# Side-chain requirements of a nanobody interface with a DNA-binding protein

The target was a DNA-binding protein, or possibly one domain of it. Its binding site combined a helical face with neighboring strands and loops, and presented aromatic side chains among several arginines and lysines.

Target sequence: MMTKHLNQLDLARRWSMSPRTLERWRWTGEGPRFLKVGKRVVYRLDDIETFEAERMQASTASRTPLQGKTSAN

Starting nanobody (VHH) sequence: EVQLVESGGGLVQPGGSLRLSCAASGFSVDDYDMGWFRQAPGQEREFVAAINEYEGSTDYSDSAEGRFTISRDNAKNTVYLQMNSLKPEDTGVYFCARQDSDEDTGRIFVWGQGTQVTVSS

Computed backbone of the complex, before any changes:
Amino acid sequence: MMTKHLNQLDLARRWSMSPRTLERWRWTGEGPRFLKVGKRVVYRLDDIETFEAERMQASTASRTPLQGKTSAN
Amino acid sequence: EVQLVESGGGLVQPGGSLRLSCAASGFSVDDYDMGWFRQAPGQEREFVAAINEYEGSTDYSDSAEGRFTISRDNAKNTVYLQMNSLKPEDTGVYFCARQDSDEDTGRIFVWGQGTQVTVSS
Repeated sequence: MMTKHLNQLDLARRWSMSPRTLERWRWTGEGPRFLKVGKRVVYRLDDIETFEAERMQASTASRTPLQGKTSAN
Repeated sequence: EVQLVESGGGLVQPGGSLRLSCAASGFSVDDYDMGWFRQAPGQEREFVAAINEYEGSTDYSDSAEGRFTISRDNAKNTVYLQMNSLKPEDTGVYFCARQDSDEDTGRIFVWGQGTQVTVSS
């Protein structure tokens, strides 16, 4: 299995959200991990799926942000 | 060597204005996502504003929206935060930040030393 990456537009499309939300989340620490390759931002599929799994657990019980979204550390 | 040096902080009355500057060296500010955070005593740093590398898009926290403006001057390699209609709750140390990434920890920042903003009568 080859490691797959999505760019910002691909991820925004996957989640049906504005790319600006992903930009904000990179500043606030609310989104999945990302990598900067030169000027480009990419998201590893493994990190995307980890984020999705955590949000599914949280959304069933609460509307609060997922744990570990704080920017500290 | 990468460095960020903030300036322009000071004491101002409520309703006043300040312009903060972040002079960068060791890299070009138009090649990176740049932002401002602030920290009040006993609190964590909080996001204030960003100007992103792609097309210069800007973003603001709810508390900053409509009052603060982030901009950059590529010729001077400097990022600015124009702060208008200042309130006592805007008091804190303001930090310029360059957004980076790290394979192990994800999001990381290069920080400046900070500049104090005090809003009081």

All structures and outcomes here were computed rather than measured, and real binding may differ. Residues are numbered sequentially along each chain, not by an antibody scheme. Each candidate carried substitutions in the nanobody and was compared with the baseline, the best design up to that point.

In the starting complex, the nanobody's Phe37, Phe47, Ala50, Gln99 and Phe109 surrounded target Trp27. Its Asp31, Asp33 and Asp59 formed salt bridges with target Lys39, Lys36 and Arg24, respectively, while CDR3 ran along the target from Arg33 to Lys36.

## CDR2 and CDR3 around target Trp27 and Phe34

The first candidate, Thr58→Trp/Arg107→Asn, was predicted to bind more tightly and became the baseline. Thr58 had only grazed target Arg20, and the tryptophan found no lasting partner. Asn107 stayed against target Phe34 but lacked the arginine's hydrogen bond to the Trp27 backbone. Elsewhere, nanobody Gln99 lost its bond to the target Arg26 backbone, while Tyr54 settled against target Lys39 and Arg40, and Glu55 against target Gln8. The gain may have been indirect, since the substituted residues' own contacts did not explain it.

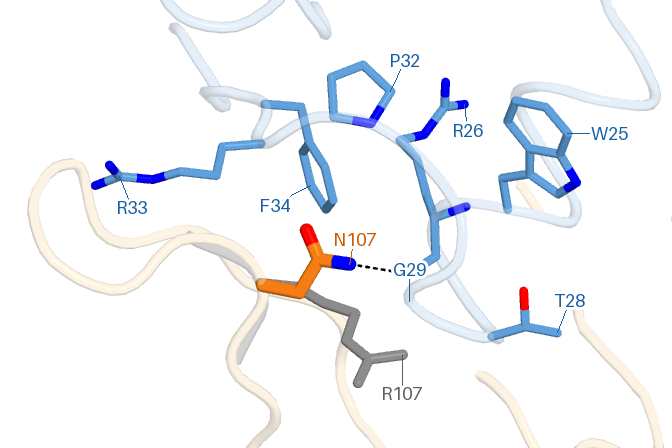
Arg107→Asn, with the old side chain in gray, the new in orange, and target residues including Arg26, Arg33 and Phe34 in blue. Only one of the repeated predictions is pictured each time, with dashes for its possible hydrogen bonds; a bond that most other predictions lack is treated as absent in the text.

Gln99→Lys/Asn107→Arg was computed to be strongly unfavorable, and the model could no longer place the nanobody reliably. Gln99 had lain against target Trp27, Phe34 and Lys36, hydrogen-bonding to the last. Because Arg107 had been accommodated in the starting design, the likelier cause was a positive charge at position 99 beside Lys36.

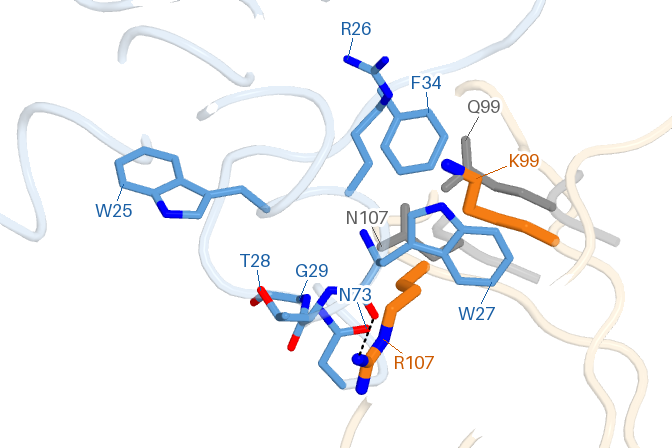
Gln99→Lys/Asn107→Arg, with target residues including Arg26, Trp27 and Phe34.

With Ala50→Val/Thr105→Leu, binding became far less likely, by the model, and no dependable complex emerged. Ala50 had rested on target Trp27, whereas Thr105 had no persistent contact. A branched side chain may have crowded the indole ring, although the substitutions were not tested separately.

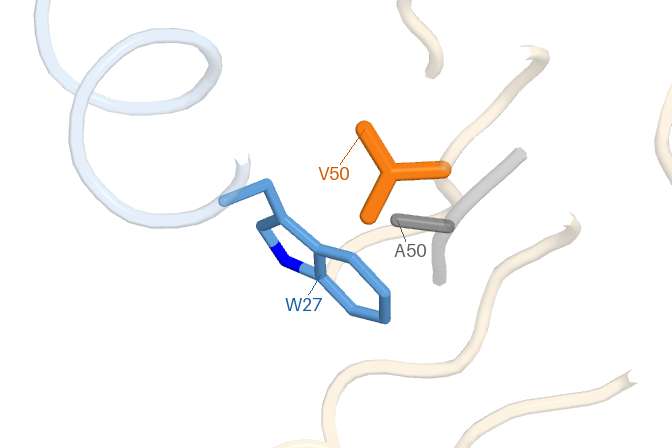
Ala50→Val, with target Trp27.

Gln99→Leu/Ser101→Pro was predicted to be highly deleterious and left the binding mode uncertain. In the baseline, Gln99 hydrogen-bonded to target Lys36, and Ser101 to that residue's backbone. Neither a leucine nor a proline side chain can form such bonds, and proline may also have distorted CDR3.

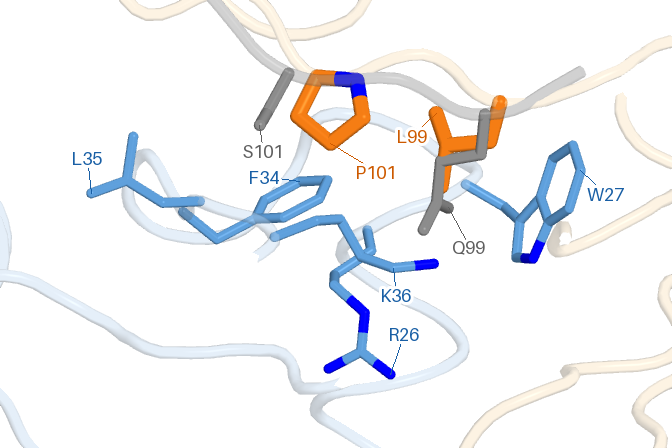
Gln99→Leu/Ser101→Pro, with target Arg26, Trp27, Phe34, Leu35 and Lys36.

Thr105→Tyr/Asn107→Arg was predicted to be beneficial and was carried forward. Where threonine had been unengaged, Tyr105 lay against target His5, Arg33, Phe34, Leu35 and Arg44, hydrogen-bonded to His5 and paired backbone to backbone with Phe34. The restored Arg107 bonded to the backbone of target Arg26 and Trp27, as suits a long hydrogen-bond donor. The nanobody shifted, regaining the bond from Gln99 to target Arg26 but losing the salt bridge from Asp31 to target Lys39. Either substitution, or both, could have supplied the gain.

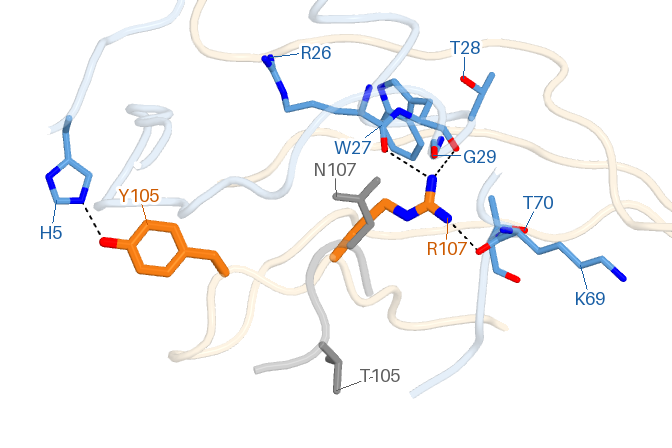
Thr105→Tyr/Asn107→Arg, with target residues including His5, Arg26 and Trp27.

## The salt bridges to target Arg24 and Lys36

Asp59→Glu/Gln99→Trp was predicted to bind far more weakly, with no well-defined position on the target. Asp59 had paired with target Arg24, and Gln99 had fitted among target Arg26, Trp27, Phe34 and Lys36. Tryptophan was plausibly too bulky there, though the longer glutamate may also have disturbed the salt bridge.

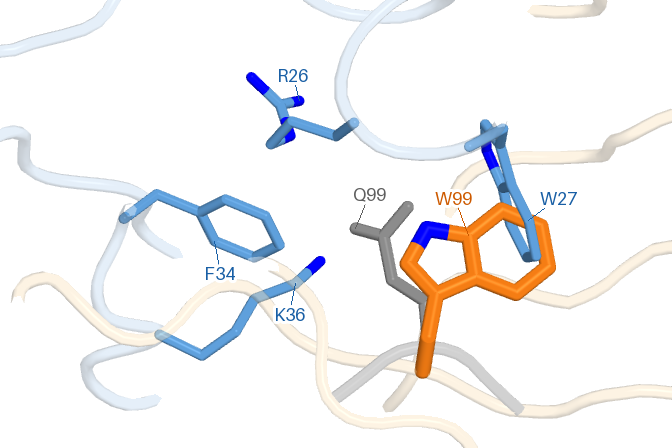
Gln99→Trp laid onto the earlier design's pose, with target Arg26, Trp27, Phe34 and Lys36.

The model rated Asp33→Trp/Asp104→Thr as very unfavorable and gave no trustworthy arrangement for it. Asp104 had bonded to target Arg33 through its backbone, which threonine could in principle still do. Replacing Asp33 removed a charge partner of target Lys36 and added a large ring, which seemed the more damaging change.

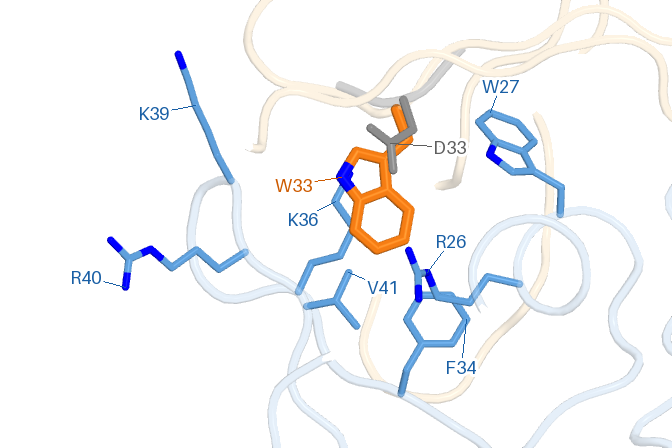
Asp33→Trp, with target residues including Trp27, Lys36 and Lys39.

## CDR3 beside target Arg33 and Phe34

Tyr105→Thr/Arg107→Pro was predicted to be deleterious. Neither new residue held on to the target, so the tyrosine's broad packing and the arginine's bonds to the target backbone disappeared together. The nanobody moved, bringing its Asp102 against target Arg33 and Phe34 and restoring the salt bridge from Asp31, but this apparently did not compensate.

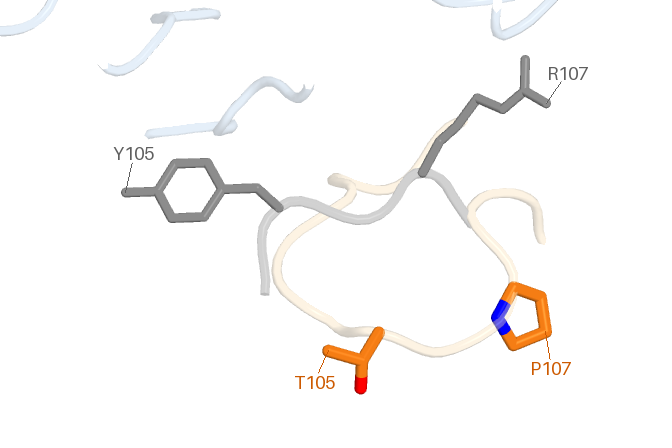
Tyr105→Thr/Arg107→Pro, with the old binder laid onto the new pose and no target residue near enough to draw.

For Asp100→Asn/Val110→Gln, the predicted effect was neutral, and the baseline was kept. Residue 100 only brushed target Phe34 and Lys36 in either form, and residue 110 made no sustained contact, consistent with peripheral roles for both.

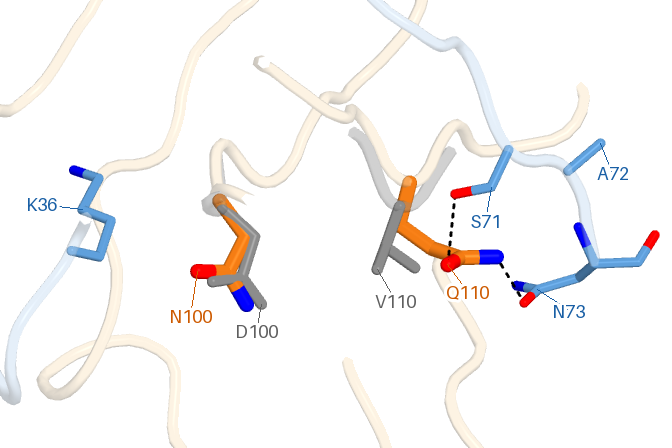
Asp100→Asn/Val110→Gln, with target Lys36, Ser71, Ala72 and Asn73.

Tyr105→Gln/Val110→Tyr was computed to bind about as well as the baseline and was not adopted. Gln105 merely skimmed target Arg33 and Thr70, and Tyr110 found no stable partner. The return of the salt bridge between nanobody Asp31 and target Lys39 may have offset the loss, but the extensive contacts of Tyr105 were evidently dispensable in this candidate.

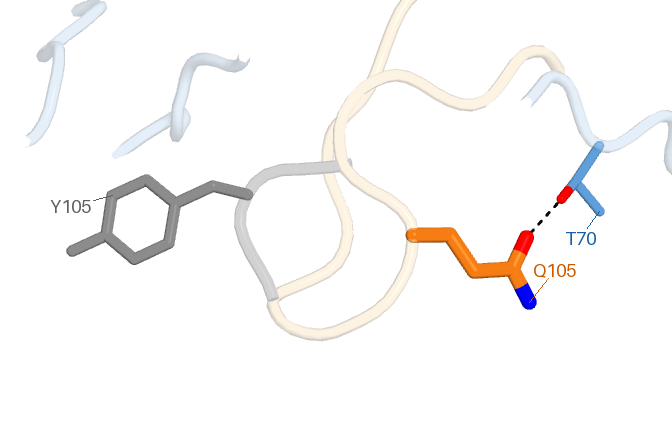
Tyr105→Gln, with the old binder laid onto the new pose and target Thr70 drawn.

Tyr105→Phe/Phe109→Tyr was predicted to bind more weakly. Phe105 kept none of the tyrosine's regular contacts, suggesting that the hydroxyl had helped to seat the ring. Tyr109 remained on target Trp27 and added hydrogen bonds to the backbone of Arg26 and Trp27. Since the Tyr105 contacts had just been lost without penalty, the contacts alone did not account for this decline.

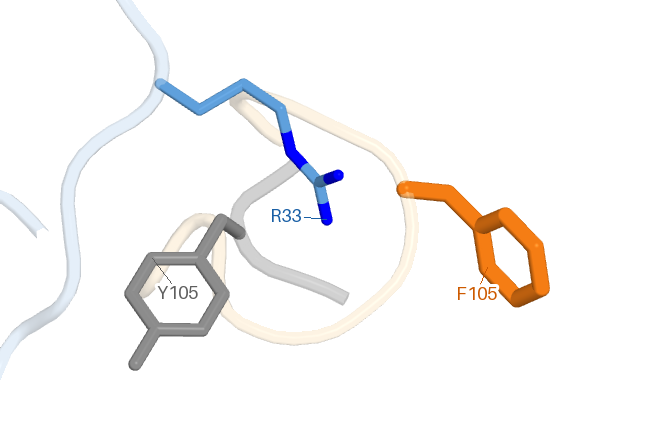
Tyr105→Phe, with the old binder laid onto the new pose and target Arg33 drawn.

## The CDR2 edge and the target strand at Lys36

Glu53→Ala/Glu55→Asp was computed to be favorable and became the new baseline. Glu53 had scarcely reached target Lys39, whereas alanine packed against it. Glu55 had contacted target Gln8 and Glu23 and formed a salt bridge with Arg26; the shorter aspartate paired with Arg20 instead, though it remained near the like charge of Glu23. Closer packing or a better-placed charge could each have contributed.

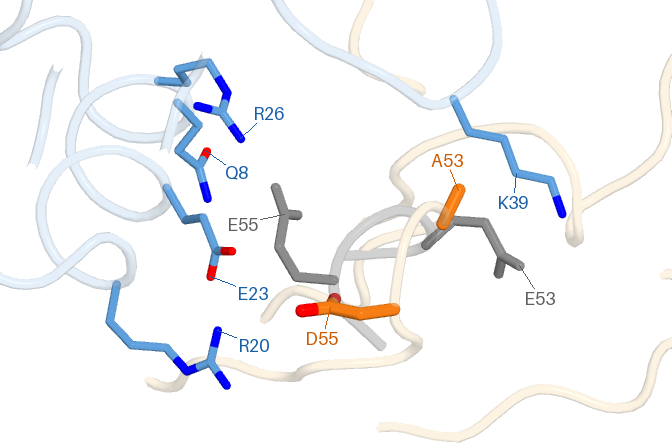
Glu53→Ala/Glu55→Asp, with target Gln8, Arg20, Glu23, Arg26 and Lys39.

Weaker binding was predicted for Ser101→Gln/Phe109→Leu. Gln101 touched target Leu35 and Lys36 but lacked serine's hydrogen bond to the Lys36 backbone, while Leu109 still met target Trp27, with a smaller, nonaromatic surface. In CDR2, Asn52 and Ser57 lost their bonds to target Trp27 and Glu23, suggesting that the disturbance had spread across the interface.

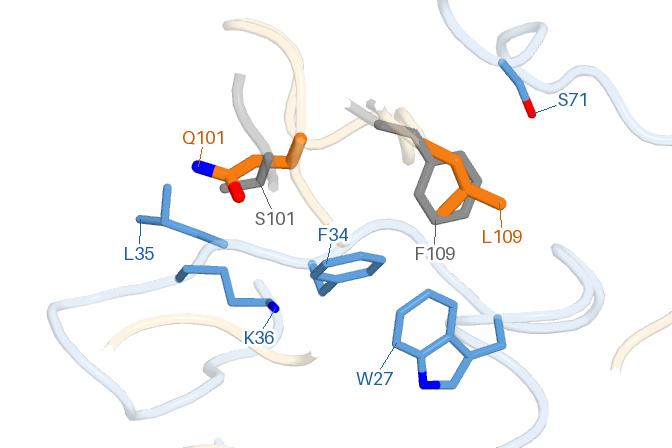
Ser101→Gln/Phe109→Leu, with target residues including Trp27, Leu35 and Lys36.

Ser101→Thr/Tyr105→Gly was predicted to be severely deleterious. Despite retaining a hydroxyl, Thr101 did not bond to the target Lys36 backbone and packed only against Phe34. Gly105 preserved the backbone pairing with Phe34 but none of the ring's contacts, and the bonds from nanobody Asn52 and Ser57 were again lost. Threonine's extra methyl may have fitted poorly, and glycine may have loosened the loop.

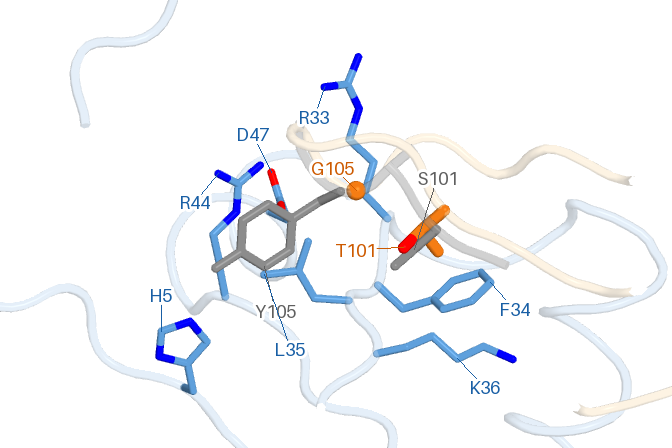
Ser101→Thr/Tyr105→Gly, with target residues including His5, Phe34, Leu35 and Lys36.

By the model, Asn52→Asp/Ser101→Asp was much less likely to bind. Position 52 exchanged a hydrogen bond to target Trp27 for a negative charge close to Glu23, and Asp101 touched target Lys36 without bonding to its backbone. The nanobody was displaced, and its Gln99 and Asp104 lost their bonds to target Arg26 and Arg33. Even on this basic surface, acidic groups appeared to need precise placement.

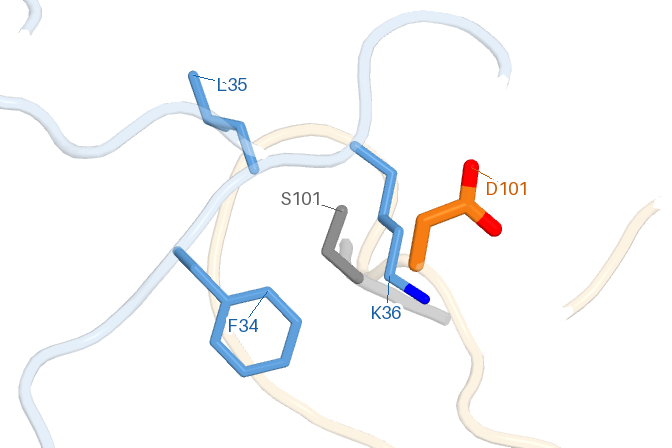
Ser101→Asp, with target Phe34, Leu35 and Lys36.

Asp100→Glu/Ser101→Met was computed to be highly unfavorable and yielded no convincing complex. Asp100 had been marginal to the interface, so suspicion fell mainly on methionine. Like every other replacement tried for Ser101, it was larger than serine, and its side chain could not reproduce the bond to the target strand.

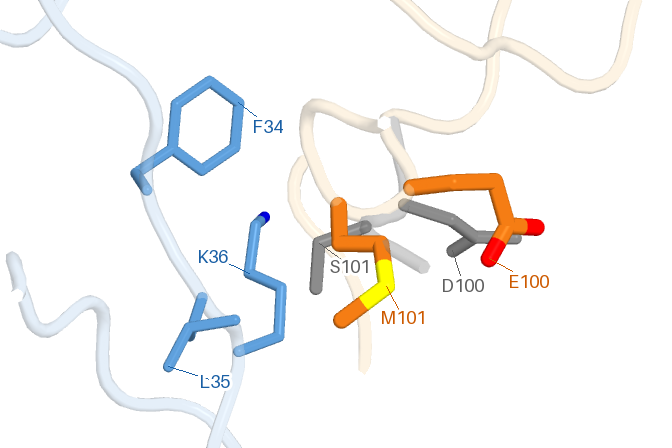
Asp100→Glu/Ser101→Met, with target Phe34, Leu35 and Lys36.

## CDR1 and CDR2 facing target Trp27

Asp33→Glu/Met34→Asp was predicted to bind much more weakly, and its docking was unresolved. Asp33 had both lain against target Trp27 and paired with Lys36, a geometry that a longer acid might not preserve. Met34 had little target contact, but this position usually points into the nanobody core, where a charge could destabilize the fold.

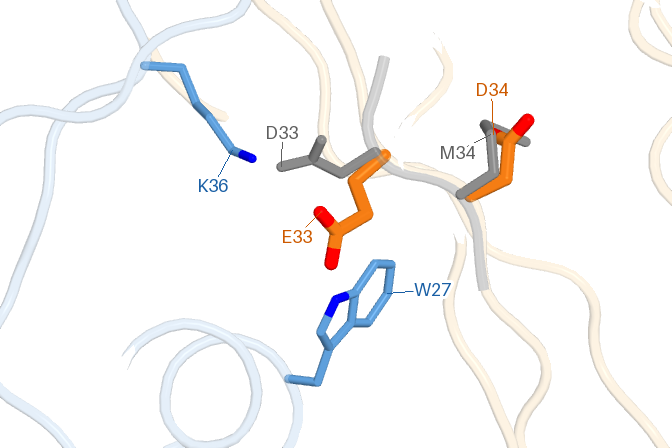
Asp33→Glu/Met34→Asp laid onto the earlier design's pose, with target Trp27 and Lys36.

A large deleterious effect was predicted for Gly35→Lys/Ala53→Val, which the model could not orient with certainty. Gly35 had lain at the fringe of target Trp27, and Ala53 against target Lys39. Both substitutions added bulk, and a long, charged lysine may have been especially hard to accommodate near the indole.

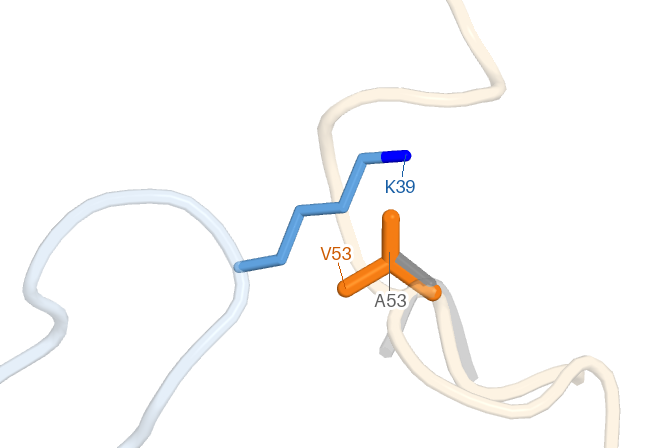
Ala53→Val laid onto the earlier design's pose, with target Lys39.

Ala50→Leu/Asp59→Tyr was far less likely to bind, according to the model, and no reliable binding geometry was found. Tyrosine removed the charge that had paired with target Arg24, while leucine enlarged the side chain facing Trp27. The result echoed the earlier candidate with valine at position 50, though neither isolated that position.

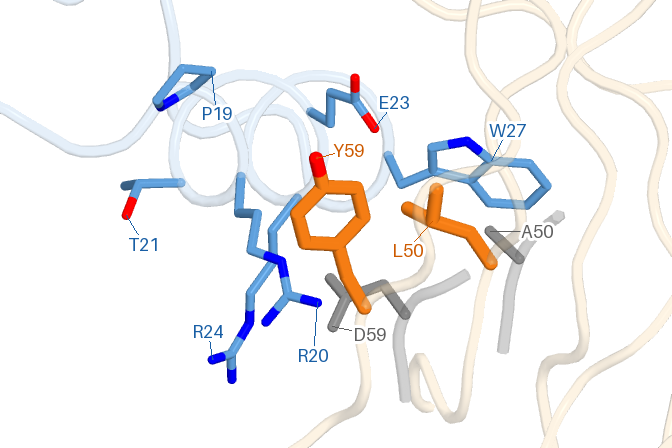
Ala50→Leu/Asp59→Tyr, with target residues including Arg20, Glu23, Arg24 and Trp27.

## The interface as a whole

The best design differed from the start by Glu53→Ala/Glu55→Asp/Thr58→Trp/Thr105→Tyr, with position 107 returned to arginine. It was predicted to bind far more tightly than the starting nanobody, and its interface was modelled with confidence.

Final sequence: EVQLVESGGGLVQPGGSLRLSCAASGFSVDDYDMGWFRQAPGQEREFVAAINAYDGSWDYSDSAEGRFTISRDNAKNTVYLQMNSLKPEDTGVYFCARQDSDEDYGRIFVWGQGTQVTVSS

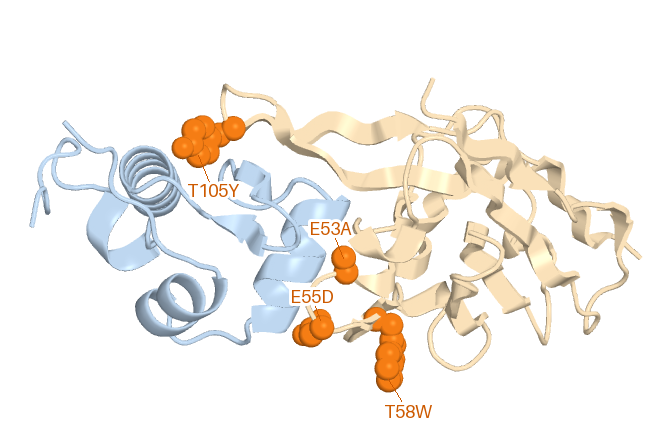
The whole final complex, with the target in pale blue, the nanobody in pale orange and the side chains that differ from the start as orange spheres.

The predictions favored a binder that enclosed target Trp27 with aromatic residues at positions 37, 47 and 109, while keeping Gly35 and Ala50 small. Around this center they favored neutral hydrogen-bonding side chains: Asn52 for target Trp27, Ser57 for Glu23, Gln99 for Arg26 and Lys36, and the compact Ser101 for the Lys36 backbone. Aspartates at binder positions 33, 55 and 59 matched target Lys36, Arg20 and Arg24, and the binder's Ala53 and Tyr54 covered target Lys39. In CDR3, Arg107 was favored together with Tyr105, although a candidate with glutamine at 105 fared about as well, and positions 100 and 110 allowed some variation.

Because substitutions came in pairs, these individual preferences remain inferences. Taken together, the predictions argued against adding bulk near target Trp27, replacing the binder's Gln99 or Ser101, disturbing its Asp33 or Asp59, or introducing further like charges beside target Glu23 or Lys36.